The target was an addiction module antidote protein of the HigA family, from Burkholderiales.

Target sequence: MTPMHNPPHPGAVLSDWLEGLDGITITAFAAHLGVTRATLSRILNGHASITPDIAIRLEEALGASREMWCGMQMAYDLWIAAQKPRKRIEPLARPATAVKKEDTTGA

Starting nanobody, numbered sequentially along its chain: QVQLQESGGGLVQAGGSLRLSCAASGSISSELFRGWYRQAPGKQREFVAISDKTVTAEAGSVKGRFTISRDNAKNTVYLQMNSLEPEDTAVYYCNVLLNLVFYWGQGTQVTVSA

This is the structural model for those sequences.
Amino acid sequence: MTPMHNPPHPGAVLSDWLEGLDGITITAFAAHLGVTRATLSRILNGHASITPDIAIRLEEALGASREMWCGMQMAYDLWIAAQKPRKRIEPLARPATAVKKEDTTGA
Amino acid sequence: QVQLQESGGGLVQAGGSLRLSCAASGSISSELFRGWYRQAPGKQREFVAISDKTVTAEAGSVKGRFTISRDNAKNTVYLQMNSLEPEDTAVYYCNVLLNLVFYWGQGTQVTVSA
Repeated sequence: MTPMHNPPHPGAVLSDWLEGLDGITITAFAAHLGVTRATLSRILNGHASITPDIAIRLEEALGASREMWCGMQMAYDLWIAAQKPRKRIEPLARPATAVKKEDTTGA
Repeated sequence: QVQLQESGGGLVQAGGSLRLSCAASGSISSELFRGWYRQAPGKQREFVAISDKTVTAEAGSVKGRFTISRDNAKNTVYLQMNSLEPEDTAVYYCNVLLNLVFYWGQGTQVTVSA
């Protein structure tokens, strides 16, 4: 598996799914979900997240579970965040069971 | 951890058929999300078909030609691909979404010649 195979934005999955549903427009589907067309369009274009509220609405409308929609969004968000340059954060010291000062096996 | 193994890819002439299989090693609930995705060279990975609980869906580009199914006793998901076209040429991946983690197979190459 290569890095180019990162998870797709769940909006792209939803867009491709809707293309498989004959005759439904973005406008009609947004009305069916009870959201604005602008809200839905941003999701389909990958410019907005599927929130838990939207995931619940999608489960009701399409049957695929809210866990599927939210999980896809989380996986995408983690992948995207991991692609940005990051300064390493040092791990904090261990709690009161501190590391032995001189480890006789390998210190 | 879940390991997925795709098989069934190969070279086929346009108009032909292939059946892809994806076997899971390890314990996976039979009701968890299963999916097929594909990636052609230089393109983004795209959705092909999904099965989640009682729902199945196919992408518009493959509607009527591809069908997802599964055999829960064998912990295996299938993709039946009919009326193949050269535009279907890609590496096909199965996946499972479990506990917010995507598990992907290694992929199987499908090549459709004119």

Every structure and effect described here was computed, and none rests on a binding measurement.

## Variant 1: position 57

The sequence containing methionine in place of Ala57, in CDR2, was predicted to bind about as tightly as the starting nanobody. Alanine had packed against target Trp17, and the longer methionine also reached target Ala64 and Trp69. However, binder Ile50 lost target Trp17 and Met68, and binder Val55 lost Trp17, so gains and losses may have cancelled. The replacement was not kept.

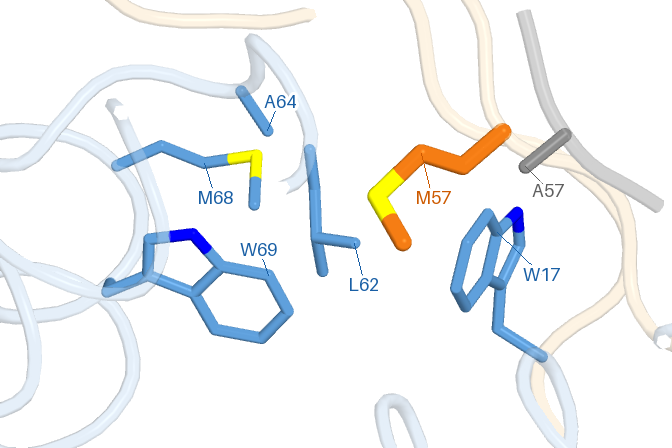
Methionine (orange) in place of Ala57 (gray), with target Trp17, Ala64 and Trp69 among the residues in blue. The close-ups each come from a single predicted structure, whose polar contacts are dashed; the text counts only contacts that most of the models share.

## Variant 2: position 52

With glutamate in place of Asp52, in CDR2, predicted binding went up. Aspartate had hydrogen-bonded to the backbone and side chain of target Ser65 while packing on target Ala64 and Met68. Glutamate preserved the hydrogen bonding and packed against Ser65 itself. Its extra methylene may have let the carboxylate meet this loop more comfortably. This variant became the parent sequence.

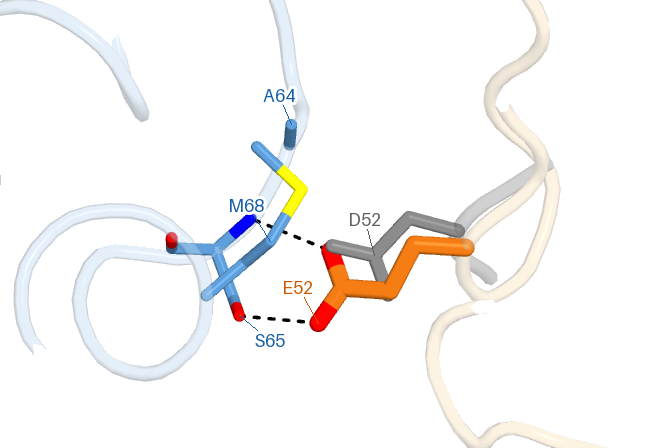
Glutamate in place of Asp52, with target Ala64, Ser65 and Met68.

## Variant 3: position 103

Valine in place of Tyr103, in CDR3, made no real difference to modelled binding. Tyrosine had rested against target Thr2, whereas the shorter valine found no consistent partner. That contact at the target's N-terminus apparently contributed little, and the parent sequence stood.

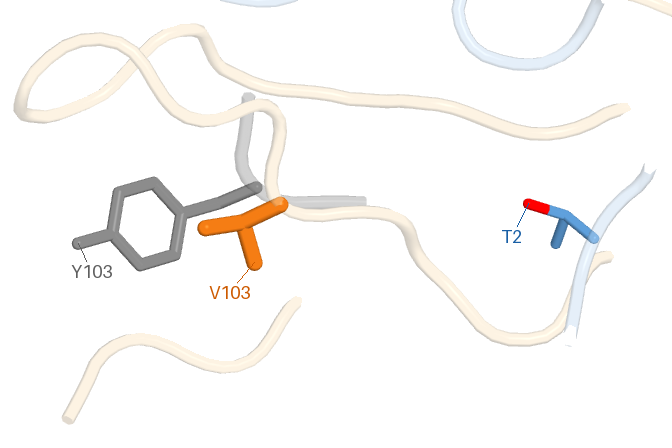
Valine in place of Tyr103, with target Thr2.

## Variant 4: position 50

The sequence containing valine in place of Ile50, in CDR2, was predicted to bind more loosely. Isoleucine had bridged target Trp17 and Met68, but valine, one carbon smaller, reached only Trp17. The replacement probably left this hydrophobic patch less well filled, and it was dropped.

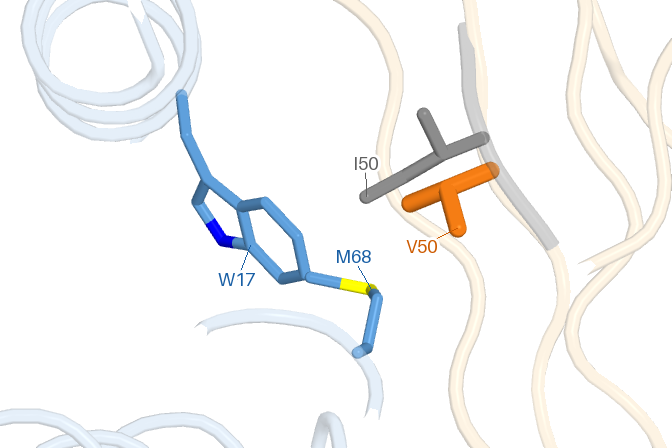
Valine in place of Ile50, with target Trp17 and Met68.

## Variant 5: position 33

For proline in place of Phe33, in CDR1, the prediction was a rise in binding. Phenylalanine had touched target Met68 and Met72, and proline retained only Met68. Elsewhere, binder Phe102 gained target Pro7 and Pro8, and binder Trp104 gained Pro8. The compact, rigid residue may have helped CDR3 settle against the target, showing how a replacement can act through other residues. This variant became the parent sequence.

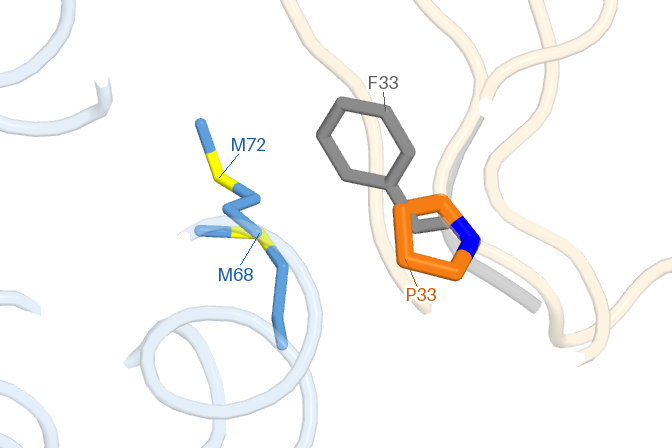
Proline in place of Phe33, with target Met68 and Met72.

## Variant 6: position 57

Methionine in place of Ala57, now alongside Pro33 and Glu52, made the binder a worse predicted partner. It kept alanine's contact with target Trp17 and added target Leu21, but the nanobody shifted. Binder Glu52, Leu97 and Phe102 lost target Met68, Met72 and Pro7, respectively, while binder Leu100 gained target Glu67 and Phe102 gained Gly71. Unlike in variant 1, making room for methionine seemed to carry a net cost. It was not kept.

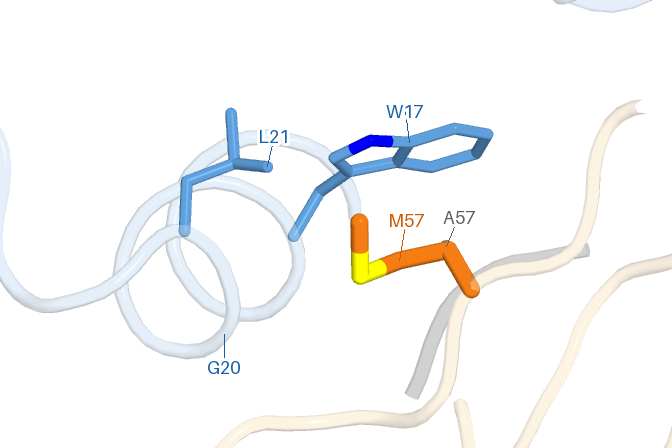
Methionine in place of Ala57, with target Trp17, Gly20 and Leu21.

## Variant 7: position 58

The sequence containing tyrosine in place of Glu58, in CDR2, was predicted to bind with roughly unchanged tightness. Glutamate had only grazed target Asp16 and Gly20, and tyrosine grazed these and Trp17. Other contacts were traded, with binder Phe47 exchanging target Asp16 for Trp17, for example. Position 58 seemed too peripheral to matter much alone, and the parent sequence stayed.

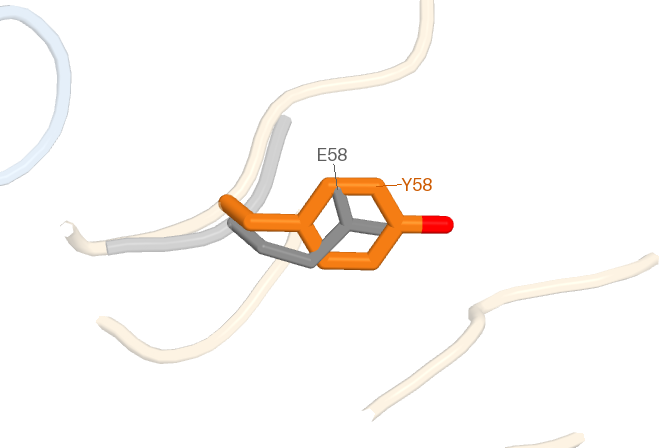
Tyrosine in place of Glu58, with no target residue near enough to be drawn.

## Variant 8: positions 33, 52 and 100

With phenylalanine in place of Pro33, asparagine in place of Glu52 and histidine in place of Leu100, predicted binding fell sharply. No reliable complex emerged. In the parent sequence, these positions had engaged target Met68, Ser65 and Met74, respectively. Reversing the proline gain and removing the carboxylate were plausible costs, but the effects could not be separated. All were discarded.

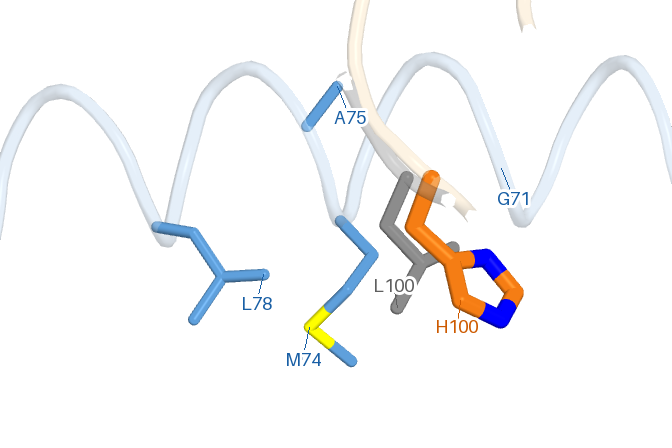
Histidine in place of Leu100, overlaid on the parent sequence's pose, with target Gly71, Met74, Ala75 and Leu78.

## Variant 9: position 55

Tryptophan in place of Val55, in CDR2, made the binder far worse at binding in the prediction. Valine had packed on target Trp17 and Gly63. Tryptophan kept both, added target Ala64 and Met68, and hydrogen-bonded to the Gly63 backbone. These richer contacts did not explain the result, although the bulky ring may have fitted only with strain. Valine was retained.

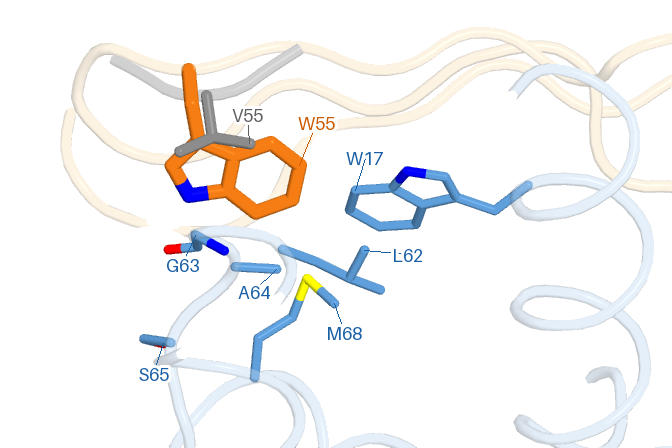
Tryptophan in place of Val55, with target Trp17, Gly63, Ala64 and Met68.

## Variant 10: positions 52, 97 and 103

The sequence containing lysine in place of Glu52, methionine in place of Leu97 and leucine in place of Tyr103 was predicted to bind much more loosely. Its placement on the target was uncertain. Leu97, in CDR3, had packed on target Gly71 and Met72, while Tyr103 no longer had a stable partner. Lysine cannot accept hydrogen bonds as glutamate could from target Ser65, making it a suspect, though not an isolated cause. Nothing was carried forward.

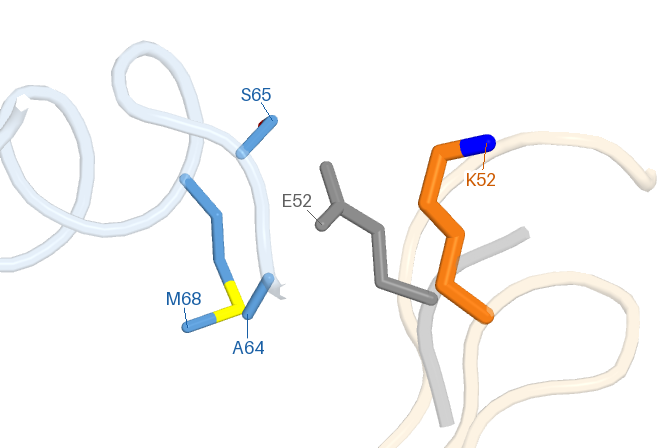
Lysine in place of Glu52, overlaid on the parent sequence's pose, with target Ala64, Ser65 and Met68.

## Variant 11: positions 55, 59 and 97

For phenylalanine in place of Val55, valine in place of Ala59 and tyrosine in place of Leu97, the forecast was a steep drop in binding. The complex could not be modelled with confidence. Ala59 had merely brushed target Asp16 and Gly20, but Val55 and Leu97 had lain against target Gly63 and Gly71. Glycine lets a partner approach the backbone closely, so aromatic rings may have crowded these sites. The set was rejected.

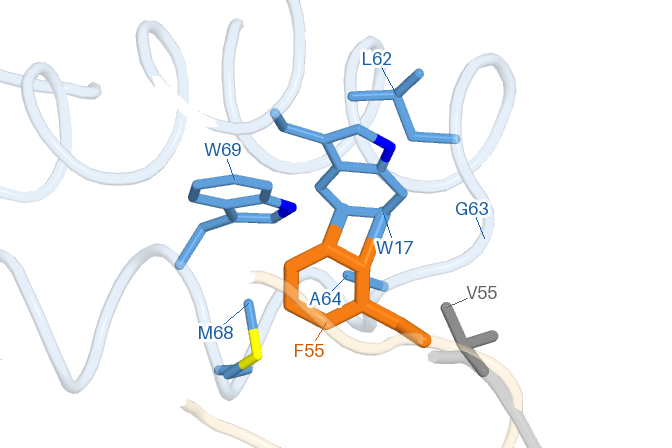
Phenylalanine in place of Val55, with target Trp17, Gly63, Ala64 and Met68.

## Variant 12: positions 59, 100 and 103

Valine in place of Ala59, aspartate in place of Leu100 and phenylalanine in place of Tyr103 together made modelled binding much worse. Val59 packed on target Asp16, Asp100 added target Gly71 to leucine's Met74 contact, and position 103 remained unengaged. Binder Phe102 and Trp104 both lost target Pro8. That loss, or a short charged side chain against a nonpolar surface, may have contributed. The parent sequence was unchanged.

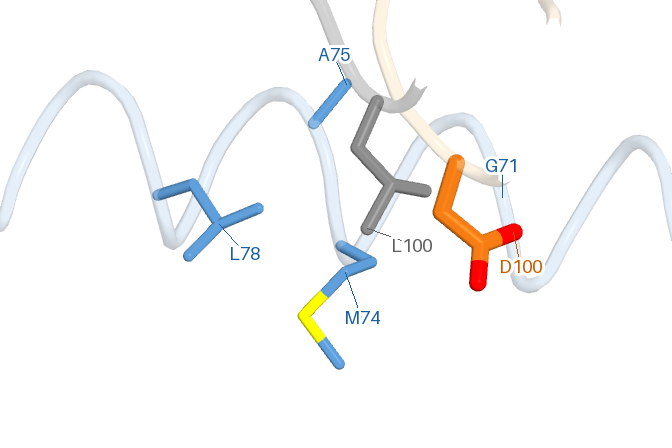
Aspartate in place of Leu100, with target Gly71, Met74, Ala75 and Leu78.

## Variant 13: positions 33, 52 and 97

The sequence containing isoleucine in place of Pro33, serine in place of Glu52 and tryptophan in place of Leu97 was expected to bind far more loosely. No trustworthy binding arrangement was found. Serine may have been too short to reach target Ser65, while the other replacements added bulk near target Met68, Gly71 and Met72. Their individual effects were unknown, and none was kept.

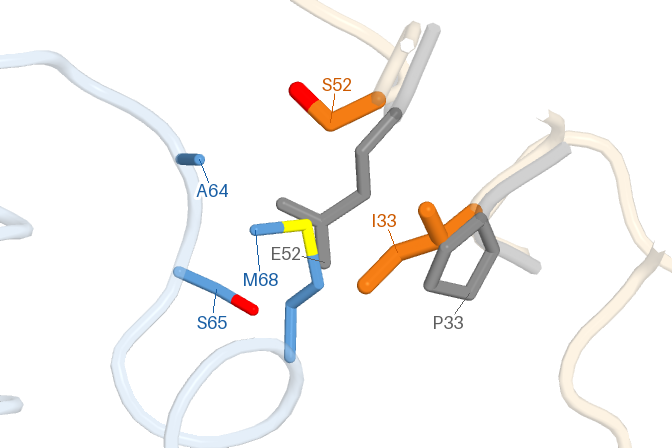
Serine in place of Glu52 and isoleucine in place of Pro33, overlaid on the parent sequence's pose, with target Ala64, Ser65 and Met68.

## Variant 14: positions 59, 97 and 100

With asparagine in place of Ala59, methionine in place of Leu97 and proline in place of Leu100, computed binding was down. Asn59 gained a hydrogen bond to target Asp16, Met97 kept target Gly71 but exchanged Met72 for Met68, and Pro100 still touched target Met74. Binder Phe102 lost target Pro7 and Pro8, and binder Glu52 lost Met68. The new hydrogen bond apparently could not offset the lost packing, and the variant was set aside.

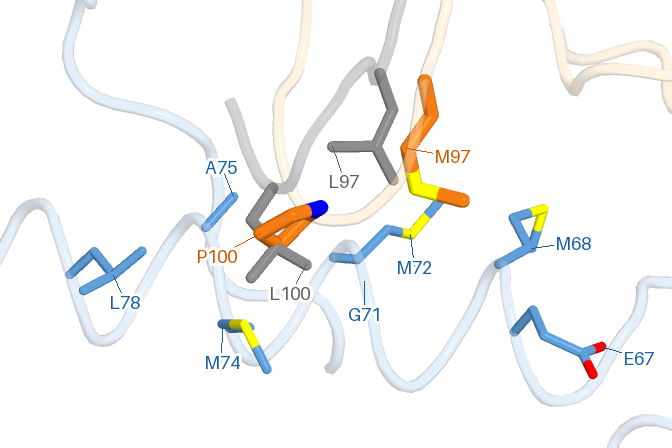
Methionine in place of Leu97 and proline in place of Leu100, with target Met68, Gly71, Met72 and Met74.

## Variant 15: positions 52, 57 and 100

Glycine in place of Glu52, lysine in place of Ala57 and aspartate in place of Leu100 made the binder a much poorer predicted partner. No dependable complex was obtained. The side chain that bonded to target Ser65 was gone, and charges replaced the nonpolar groups facing target Trp17 and Met74. Any of these could have hurt, and all were dropped.

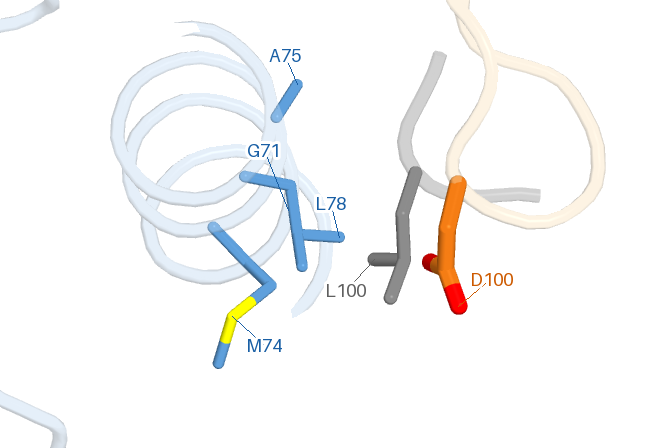
Aspartate in place of Leu100, overlaid on the parent sequence's pose, with target Gly71, Met74, Ala75 and Leu78.

## Variant 16: positions 57, 58 and 101

The sequence containing methionine in place of Ala57, tyrosine in place of Glu58 and arginine in place of Val101 was predicted to bind more tightly. Met57 extended from target Trp17 to Ala64 and Met68, while Tyr58 remained peripheral. In CDR3, Arg101 packed on target Met4, where valine had made no lasting contact. Binder Phe47 gained target Trp17 and Trp104 gained His5, although binder Ile50 lost Trp17 and Met68 and Phe102 lost Pro8.

Neither Met57 nor Tyr58 had helped alone, but Arg101 was never tried alone, so the gain could be credited only to the combination. It became the parent sequence.

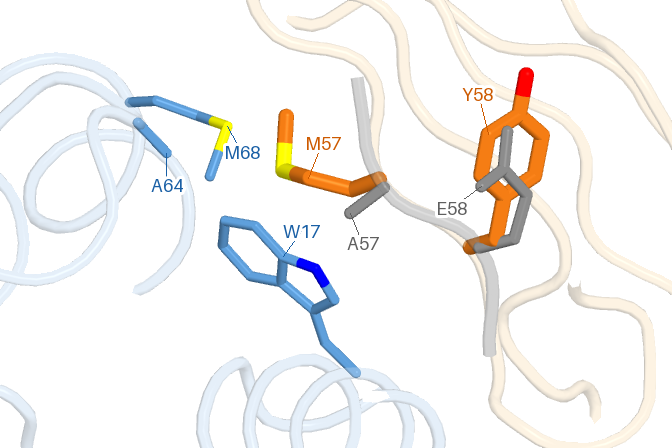
Methionine in place of Ala57 and tyrosine in place of Glu58, with target Trp17, Ala64 and Met68.

## Variant 17: positions 50, 58 and 97

For tyrosine in place of Ile50, phenylalanine in place of Tyr58 and valine in place of Leu97, predicted binding was down steeply. Ile50 had by now been only lightly engaged, whereas Tyr50 packed on target Trp17, Ala64 and Met68. Phe58 stayed marginal, and Val97 traded target Gly71 and Met72 for Met68. Binder Pro33 and Glu52 lost Met68, and Glu52 lost its bond to the target Ser65 side chain. Tyr50 may have displaced these neighbours, though it was not tested separately. The set was rejected.

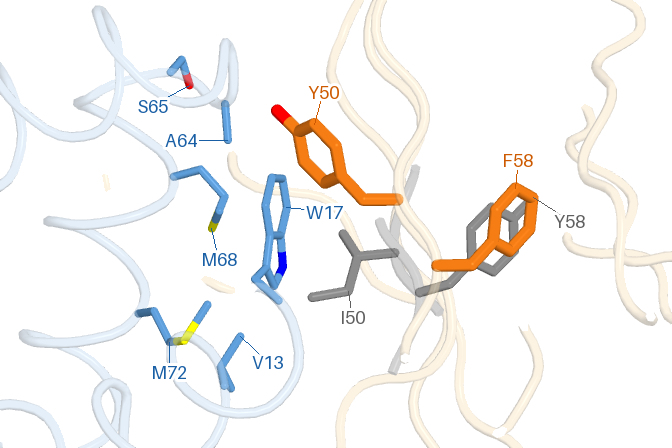
Tyrosine in place of Ile50 and phenylalanine in place of Tyr58, with target Trp17, Ala64, Ser65 and Met68.

## Variant 18: position 100

Arginine in place of Leu100 left modelled binding much the same. It kept leucine's contact with target Met74 and added Gly71, while binder Trp104 lost target Pro8. Arginine's long hydrocarbon stem probably stood in for leucine, which the short aspartate tried earlier could hardly do. The parent sequence was retained.

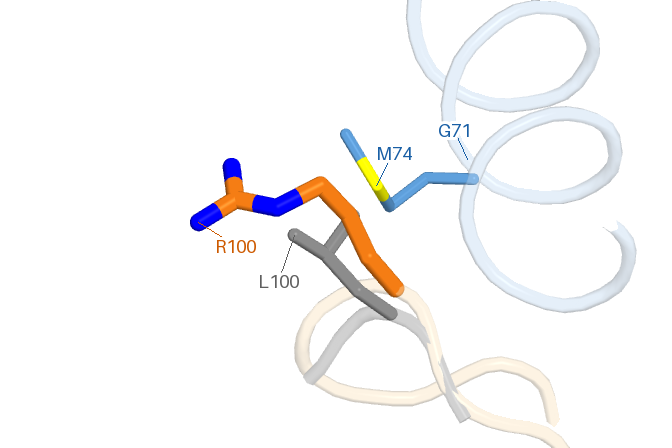
Arginine in place of Leu100, with target Gly71 and Met74.

## The resulting design

The best design was variant 16, carrying Pro33, Glu52, Met57, Tyr58 and Arg101. It was predicted to bind far better than the starting nanobody, with a confidently modelled interface.

Final sequence: QVQLQESGGGLVQAGGSLRLSCAASGSISSELPRGWYRQAPGKQREFVAISEKTVTMYAGSVKGRFTISRDNAKNTVYLQMNSLEPEDTAVYYCNVLLNLRFYWGQGTQVTVSA

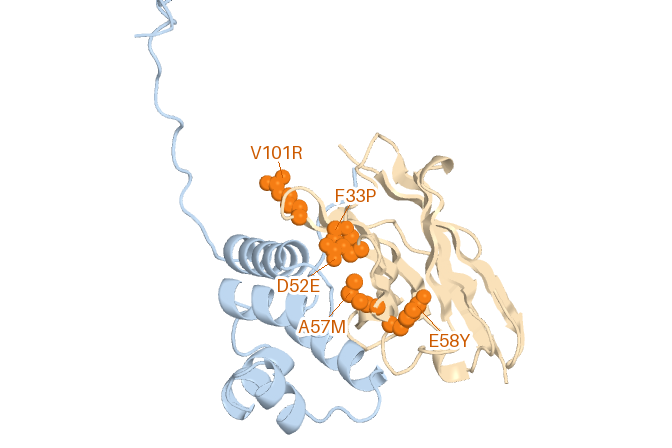
The final complex, with the target in pale blue, the binder in pale orange and the replaced side chains as orange spheres.

The predictions favored closely fitted nonpolar packing around target Trp17 and Met68, supplied by binder Pro33, Phe47, Val55 and, in its final combination, Met57. Position 50 did best with isoleucine. Beside this patch, they favored glutamate at 52, hydrogen-bonded to target Ser65. Framework Gly60 and Lys63 provided further hydrogen bonds to the backbones of target Asp16 and Gly20.

Along the target helix bearing Gly71, Met72, Met74 and Ala75, the preferred designs had leucine at 97, leucine or arginine at 100 and phenylalanine at 102. Binder Tyr37, Arg45, Arg101, Phe102 and Trp104 covered the target's N-terminal stretch from Met4 to Pro8, while positions 58 and 103 seemed more tolerant.

The predictions argued against tryptophan at 55 and valine at 50. Less certainly, because these came only in combinations, they disfavored other aromatic rings at 50, 55 or 97, aspartate at 100 and loss of the carboxylate at 52. Overall, they favored side chains that fitted alongside their neighbours over those that simply touched more of the target.